# Nanobody design against a Ruegeria substrate-binding protein

The target was a substrate-binding domain-containing protein from Ruegeria.

Target sequence, possibly a single domain of the protein: MRSTQHLTDFGHKHIAYFGSIEQTLVREEGIAGYLSALDKLDGVRPIVWPCEETMRSGVEAIAAPRHQHPEVTGIVCNGDVVALGACFGLIRSNLKPGHDFSVVGFDDIEDAAVSTPGLSTMAINPKKLGTRLAEILLDRMRTPELPVRQFEHSATLVARGTSGPVPDH

Starting nanobody, numbered sequentially rather than by an antibody scheme: QVQLAETGGGLVQPGGARTLSCAASESSAVIYREGWYRQAPGKPRELVAEIYFSGRTTYGDSLKGRFTISRDNAANTVNLQMNNLAPEDTALYYCNAGVPPTFYNEEYWGQGTQVTVSS

In silico complex, binder last:
């Protein structure tokens, strides 16, 4: 998962995942990608913080992982809305997203680009995704016995200001 | 919340081979690591092998090379292949699953399956 890899490339070892853990057809994205990226590091345990995908949930939630797991230096979120909420929660605590604590979202919504600092996130191409879904549906209509496909690899990292190197202390 | 079931234990001759299997119950818990531990009578429990979500593996000291852990996605099991077994491998073998820390216990254990190596 490129969002988690982005933080591990900056030297982060203790990264929390904010988002749903429910089983879906796309479990290989989100939490699965997060787990796979962390498995590359020895002695690192994943930390999963289930939360609603709302701005308020992000604002309120960022404190608990930081208190219960003070070793955590960054989070990956399964949505930009909750990620922006986490950034606001950090700012309320006089912390700078990208400097004191790293945040990566998902979707690349308009607010991610225009926020200050800009939100590091994963961009999807809605037209390419829609075309891919239509192709899968047409294939199954023509040949219903085909195996169920899962979505893979439709998102691109957009590095902005909310992610950066591990803080010294 | 996660229940683990071990199979494959039993009596085996020295130099023989055996495969243990571990199946996890359906659960909402996220399992990021599964593995095998063993405990011989009068000895502390020791790590045998672990396999992570990515497929990366780790082994207890001195066991790498003879023991191989793998995941069988078709059977939804985590398997321990044991080769060239010796009497010192006689132990109760436990399956273990790691769950990310949030609110509950971080790991779950099976009941264990006995492997006995005799001449």
């Amino acid at each position: 998962m490129r969002s988690t890899q982005h933080l591990t490339d900056f030297g982060h070892k203790h990264i929390a995942y904010f988002g749903s853990i429910e089983q879906t057809l796309v479990r290989e994205e989100g939490i699965a990608g997060y787990l796979s990226a962390l498995d590359k590091l020895d002695g690192v345990r994943p930390i999963v913080w289930p939360c609603e995908e709302t701005m308020r949930s992000g604002v309120e939630a960022i404190a608990a992982p930081r208190h219960q797991h003070p070793e955590v230096t960054g989070i990956v979120c399964n949505g930009d809305v909750v990620a922006l909420g986490a950034c606001f929660g950090l700012i309320r605590s006089n912390l700078k997203p990208g400097h004191d604590f790293s945040v990566v979202g998902f979707d690349d919504i308009e607010d991610a680009a225009v926020s200050t600092p800009g939100l590091s996130t994963m961009a999807i191409n809605p037209k390419k995704l829609g075309t891919r879904l239509a192709e899968i549906l047409l294939d199954r209509m023509r040949t219903p016995e085909l195996p169920v496909r899962q979505f893979e690899h439709s998102a691109t990292l957009v590095a902005r200001g909310t992610s950066g190197p591990v803080p010294d202390h | 919340q996660v229940q683990l079931a071990e199979t494959g234990g039993g009596l085996v001759q020295p130099g023989g081979a055996r495969t243990l299997s571990c199946a996890a119950s359906e659960s909402s818990a996220v399992i990021y690591r599964e593995g095998w531990y063993r405990q011989a009578p009068g000895k502390p429990r020791e790590l045998v092998a672990e396999i992570y979500f990515s497929g990366r593996t780790t082994y207890g000291d001195s066991l790498k090379g003879r023991f191989t852990i793998s995941r069988d996605n078709a059977a939804n099991t985590v398997n321990l292949q044991m080769n060239n077994l010796a009497p010192e491998d006689t132990a109760l073998y436990y399956c273990n699953a790691g769950v990310p820390p949030t609110f509950y216990n971080e790991e779950y254990w099976g009941q264990g399956t006995q492997v006995t190596v005799s001449s």

All structures and outcomes described here were computed, and none was measured in an experiment.

1. The first swap was Gly98→Leu in the binder's CDR3. The starting design, which served as the reference, had no reliable pose on the target, so Gly98 had no assignable partners. The variant came out behind in the prediction and was dropped. It could not be placed with confidence either, leaving no contacts to explain the loss.

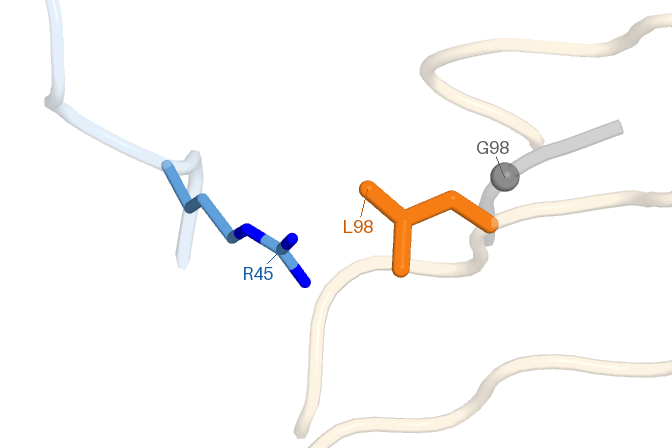
Gly98→Leu with target Arg45, showing the old residue in gray, the new one in orange and the target in blue. Here and below, any dashes link polar atoms that lie close in one sampled model; the discussion ignores those that don't recur across predictions.

2. Thr102→Arg put a long, positively charged side chain into CDR3, at another position whose partners were unknown. The swap was predicted to be neutral, and threonine stayed. The pose remained uncertain, so there was no telling what the arginine faced.

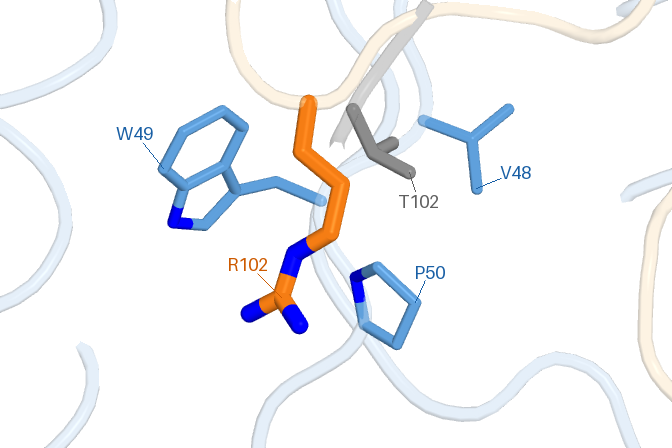
Thr102→Arg with target Val48, Trp49 and Pro50.

3. Tyr52→Gly removed an aromatic side chain from CDR2, again with no dependable contacts to go on. This design was superior by the score and became the reference. A credible pose now emerged, in which Gly52 only grazed target Asp39. Since glycine offered so little contact itself, the benefit probably came from clearing bulk, or from backbone freedom that let CDR2 settle against the target.

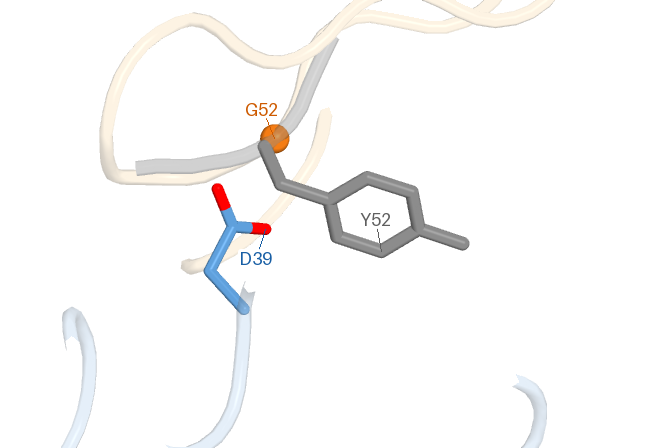
Tyr52→Gly with target Asp39.

4. Next door, Phe53→Leu replaced a ring that lay against Ala32 and Leu35 of a target helix, while the residue's backbone hydrogen-bonded to target Asp39. The swap was predicted to be strongly deleterious and was discarded. The binder no longer had a well-defined placement. Leucine is also hydrophobic, but its smaller, branched side chain presumably could not cover the helix surface as a flat ring did.

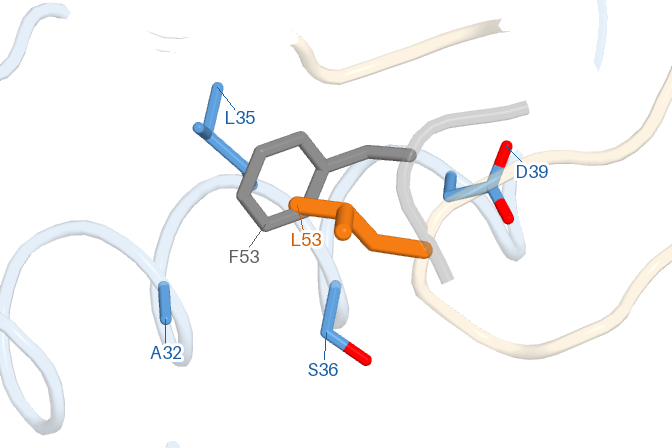
Phe53→Leu with target Ala32, Leu35, Ser36 and Asp39.

5. Thr102→Pro changed a CDR3 residue that now rested on Trp49, in a target strand. The variant came out ahead in the prediction and took over as the reference. Proline kept the Trp49 contact, binder Pro101 gained a main-chain hydrogen bond with the backbone of target Val48, and binder Phe103 reached target Pro50. Proline restricts backbone rotation, so it may have held the loop in a shape suited to the strand's edge.

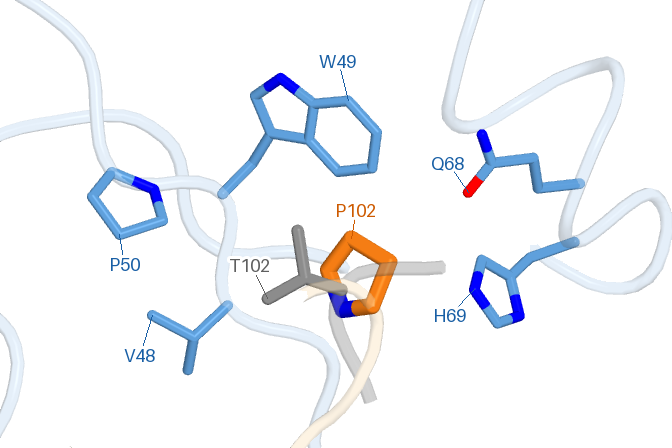
Thr102→Pro with target Val48, Trp49, Pro50, Gln68 and His69.

6. Pro101→Ala altered the preceding residue, which leaned on target Ile47 and His69 and made that backbone bond to Val48. The swap was predicted to be beneficial and was carried forward. The pose shifted, leaving Ala101 only brushing Val48. Binder Phe103 now paired its backbone with that of Val48 and also made a backbone hydrogen bond to His69, while binder Arg56 came against target Asp39. Binder Val30, Pro100 and Pro102 lost their contacts with target Ile31, Val48 and Trp49, respectively. Relaxing a rigid run of prolines plausibly let the loop meet the strand in a better register.

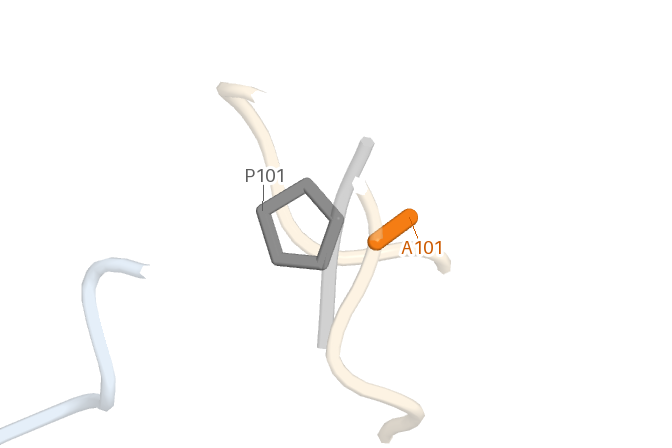
Pro101→Ala, with the old binder laid onto the new pose and no target residue near enough to draw.

7. Phe53→Tyr added a hydroxyl to the CDR2 ring covering target Ala32, Leu35 and Ser36. The two designs were level by the score, so phenylalanine remained. Tyrosine kept the same packing and the backbone bond to target Asp39, and binder Asn105 picked up target Pro46. Set beside the leucine result, this suggested that the aromatic ring mattered and the hydroxyl was merely tolerated.

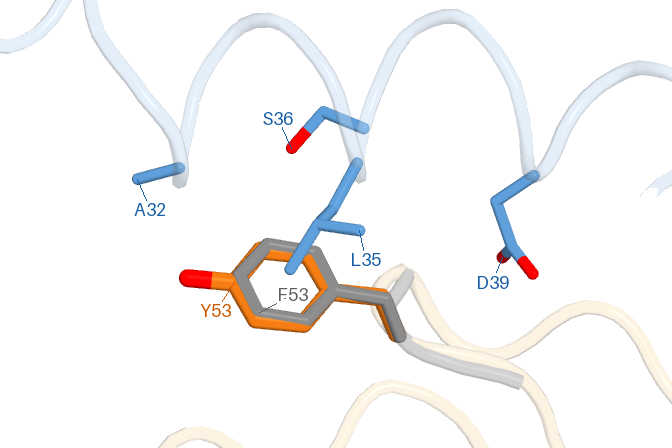
Phe53→Tyr with target Ala32, Leu35, Ser36 and Asp39.

8. Val30→Ile/Ser54→Ala/Phe103→Gly changed all three binder loops at once. Val30 had been just within reach of target Leu35, and Ser54 had hydrogen-bonded to target Ser36 while contacting Asp39. Phe103 had lain on target Trp49 and Pro50, besides making its backbone bonds. The combination came out ahead in the prediction and became the reference. Ile30 nestled against target Glu22, Gln23 and Ile31. Ala54 traded the Ser36 hydrogen bond for simple packing and kept its backbone bond to Asp39. Gly103 gave up the ring contacts but retained the backbone bonds to target Val48 and His69, while binder Pro100 and Asn105 gained contact with target Val48 and Pro46, respectively. The added packing may have outweighed the losses, but no single swap could be given the credit.

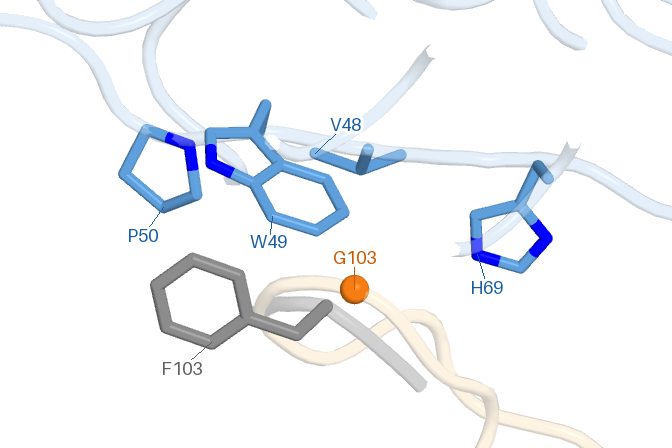
Phe103→Gly with target Val48, Trp49, Pro50 and His69.

9. Gly98→Leu was tried again on this reference, where the glycine had no consistent contact with the target. This time it was predicted to be neutral, and it was not kept. Leu98 lay against target Arg45, and binder Tyr32 gained packing on target Leu38 and a hydrogen bond to its backbone. However, binder Phe53 lost its backbone bond to target Asp39, and binder Pro100 moved from target Val48 to Pro46. The gains and losses seem to have cancelled.

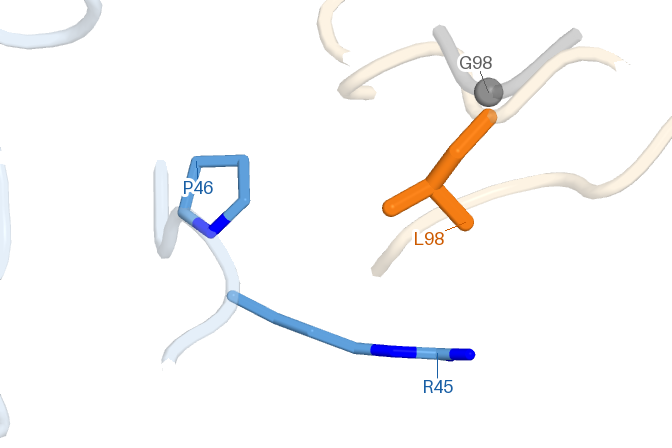
Gly98→Leu with target Arg45 and Pro46.

10. Tyr32→Phe took the hydroxyl off a CDR1 ring that sat against target Leu35 and Pro46. The prediction hardly distinguished the two, and the reference stood. Phenylalanine held those contacts and also touched target Arg45, which implied that the hydroxyl contributed little in this pose.

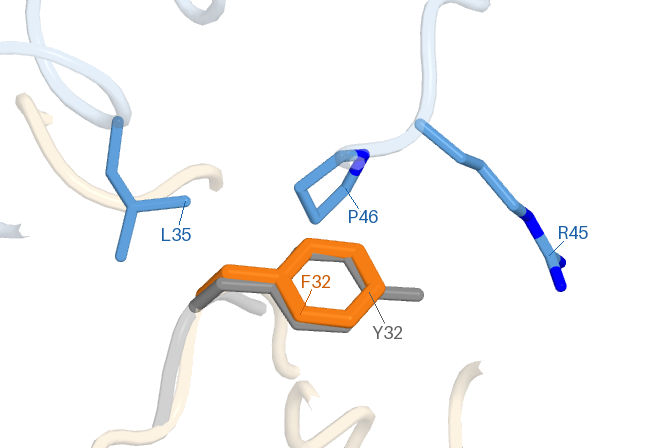
Tyr32→Phe with target Leu35, Arg45 and Pro46.

11. Tyr32→Ala exchanged the same ring, spanning target Leu35 and Pro46, for a methyl group. The variant was inferior by the score and was set aside. Alanine still reached Leu35 but lost Pro46, and binder Arg33 came up against target Arg45. The likely cost was the missing bridge between the target's helix and the following loop, perhaps compounded by crowding of like charges.

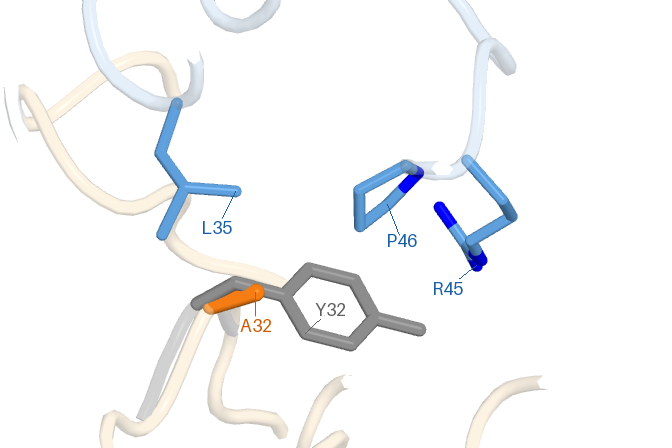
Tyr32→Ala with target Leu35, Arg45 and Pro46.

12. Gly52→Ile placed a branched hydrophobic side chain at the CDR2 position that had only skimmed target Asp39. It came out far behind in the prediction, so glycine was retained. No trustworthy pose survived, just as there had been none with tyrosine here. A bulky residue probably blocked or distorted the approach of the CDR2 backbone to Asp39.

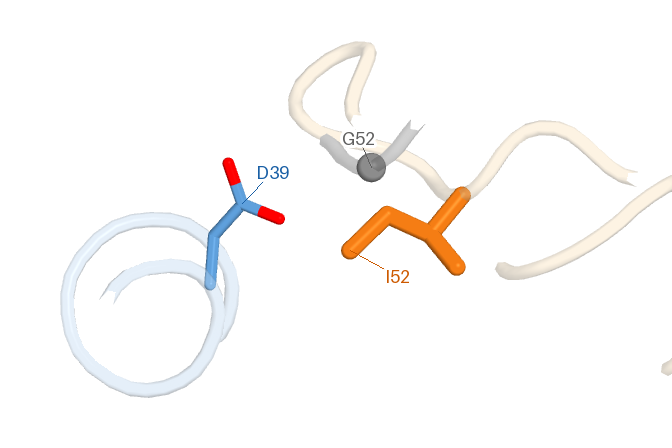
Gly52→Ile with target Asp39.

13. Tyr32→Trp enlarged the binder ring lying on target Leu35 and Pro46. The swap was predicted to be neutral, and tyrosine stayed. Like phenylalanine, tryptophan preserved that packing and added target Arg45. The site apparently rewarded a ring long enough to span Leu35 and Pro46, with no further return on size.

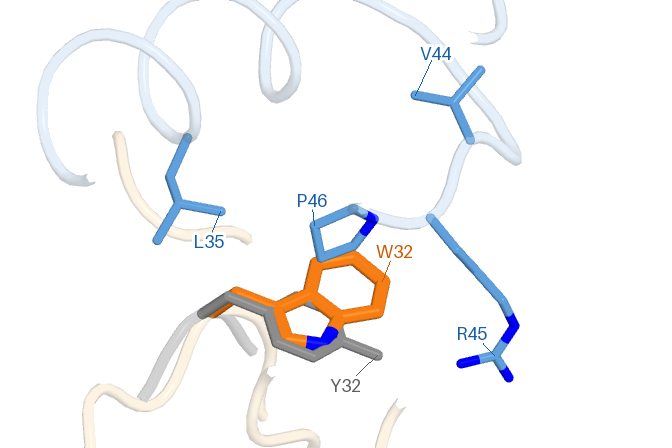
Tyr32→Trp with target Leu35, Val44, Arg45 and Pro46.

14. Arg56→Ser replaced a CDR2 residue that formed a salt bridge with target Asp42 and engaged target Asp39 through packing and a backbone hydrogen bond. By the score the variant was on a par with the reference, which kept its arginine. Serine lost the salt bridge but maintained the Asp39 contacts, adding hydrogen bonds to both the side chain and the backbone of that aspartate. These short-range polar interactions probably made up for the lost charge pair.

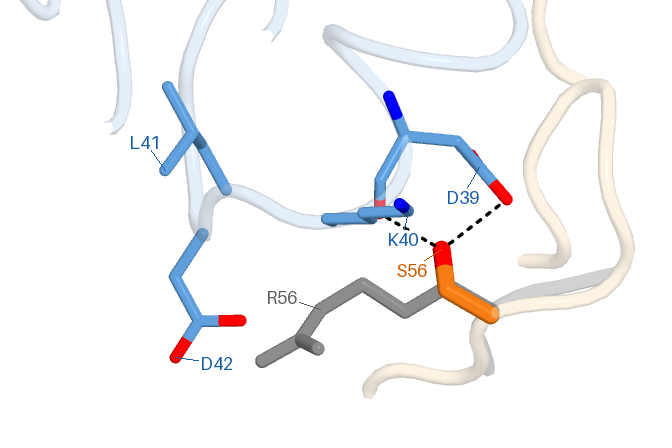
Arg56→Ser with target Asp39, Lys40, Leu41 and Asp42.

15. Arg56→Ile put a nonpolar side chain in place of the same arginine, the partner of target Asp39 and Asp42. This swap was predicted to be deleterious and was not adopted. Isoleucine kept the backbone bond to Asp39 and rested on target Asp39 and Lys40, but offered neither arginine's salt bridge nor serine's side-chain hydrogen bonds. Packing alone seemed a poor substitute beside these carboxylates.

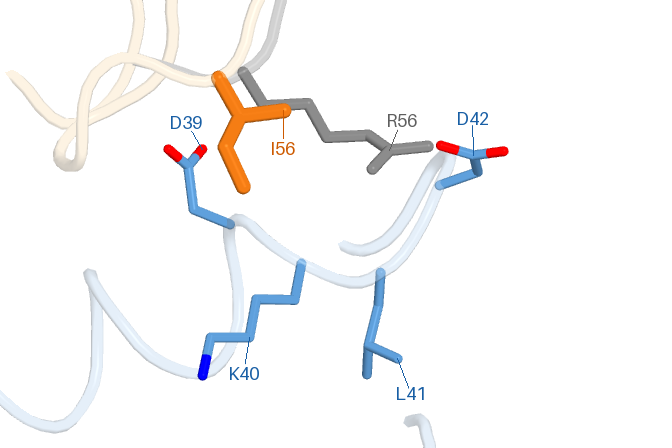
Arg56→Ile with target Asp39, Lys40, Leu41 and Asp42.

The best design overall was the one from trial 8, carrying Val30→Ile/Tyr52→Gly/Ser54→Ala/Pro101→Ala/Thr102→Pro/Phe103→Gly. It came out far ahead of the starting nanobody in the prediction, with an interface modelled at moderate confidence.

Final sequence: QVQLAETGGGLVQPGGARTLSCAASESSAIIYREGWYRQAPGKPRELVAEIGFAGRTTYGDSLKGRFTISRDNAANTVNLQMNNLAPEDTALYYCNAGVPAPGYNEEYWGQGTQVTVSS

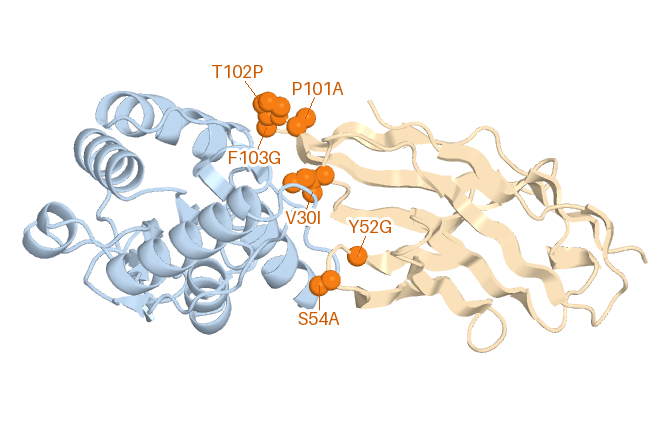
The final complex, with the target in pale blue, the binder in pale orange and the side chains that differ from the start as orange spheres.

Against this target, the predictions favored a CDR2 whose backbone, from Phe53 through Arg56, could hydrogen-bond to target Asp39. That went with glycine at binder position 52, an aromatic ring at 53 over target Ala32, Leu35 and Ser36, and arginine or serine at 56 facing the aspartates. In CDR1 they favored an aromatic residue at position 32, spanning target Leu35 and Pro46.

In CDR3 they favored Ala101 followed by Pro102, with the backbone of residue 103 bonded to target Val48 and His69. Binder Ile30, Ala54 and Gly103 were supported only as a group. Binder Pro100 on target Ile31 and Val48, binder Asn105 on target Pro46, and a salt bridge from binder Glu107 to target Arg45 filled out the modelled interface, though these positions were never varied. Nor was binder Arg33, whose positive charge lay close to that of Arg45. The choices to avoid in the binder, according to the predictions, were above all bulk at 52 and leucine in place of the ring at 53, followed by alanine at 32 and a nonpolar residue such as isoleucine at 56.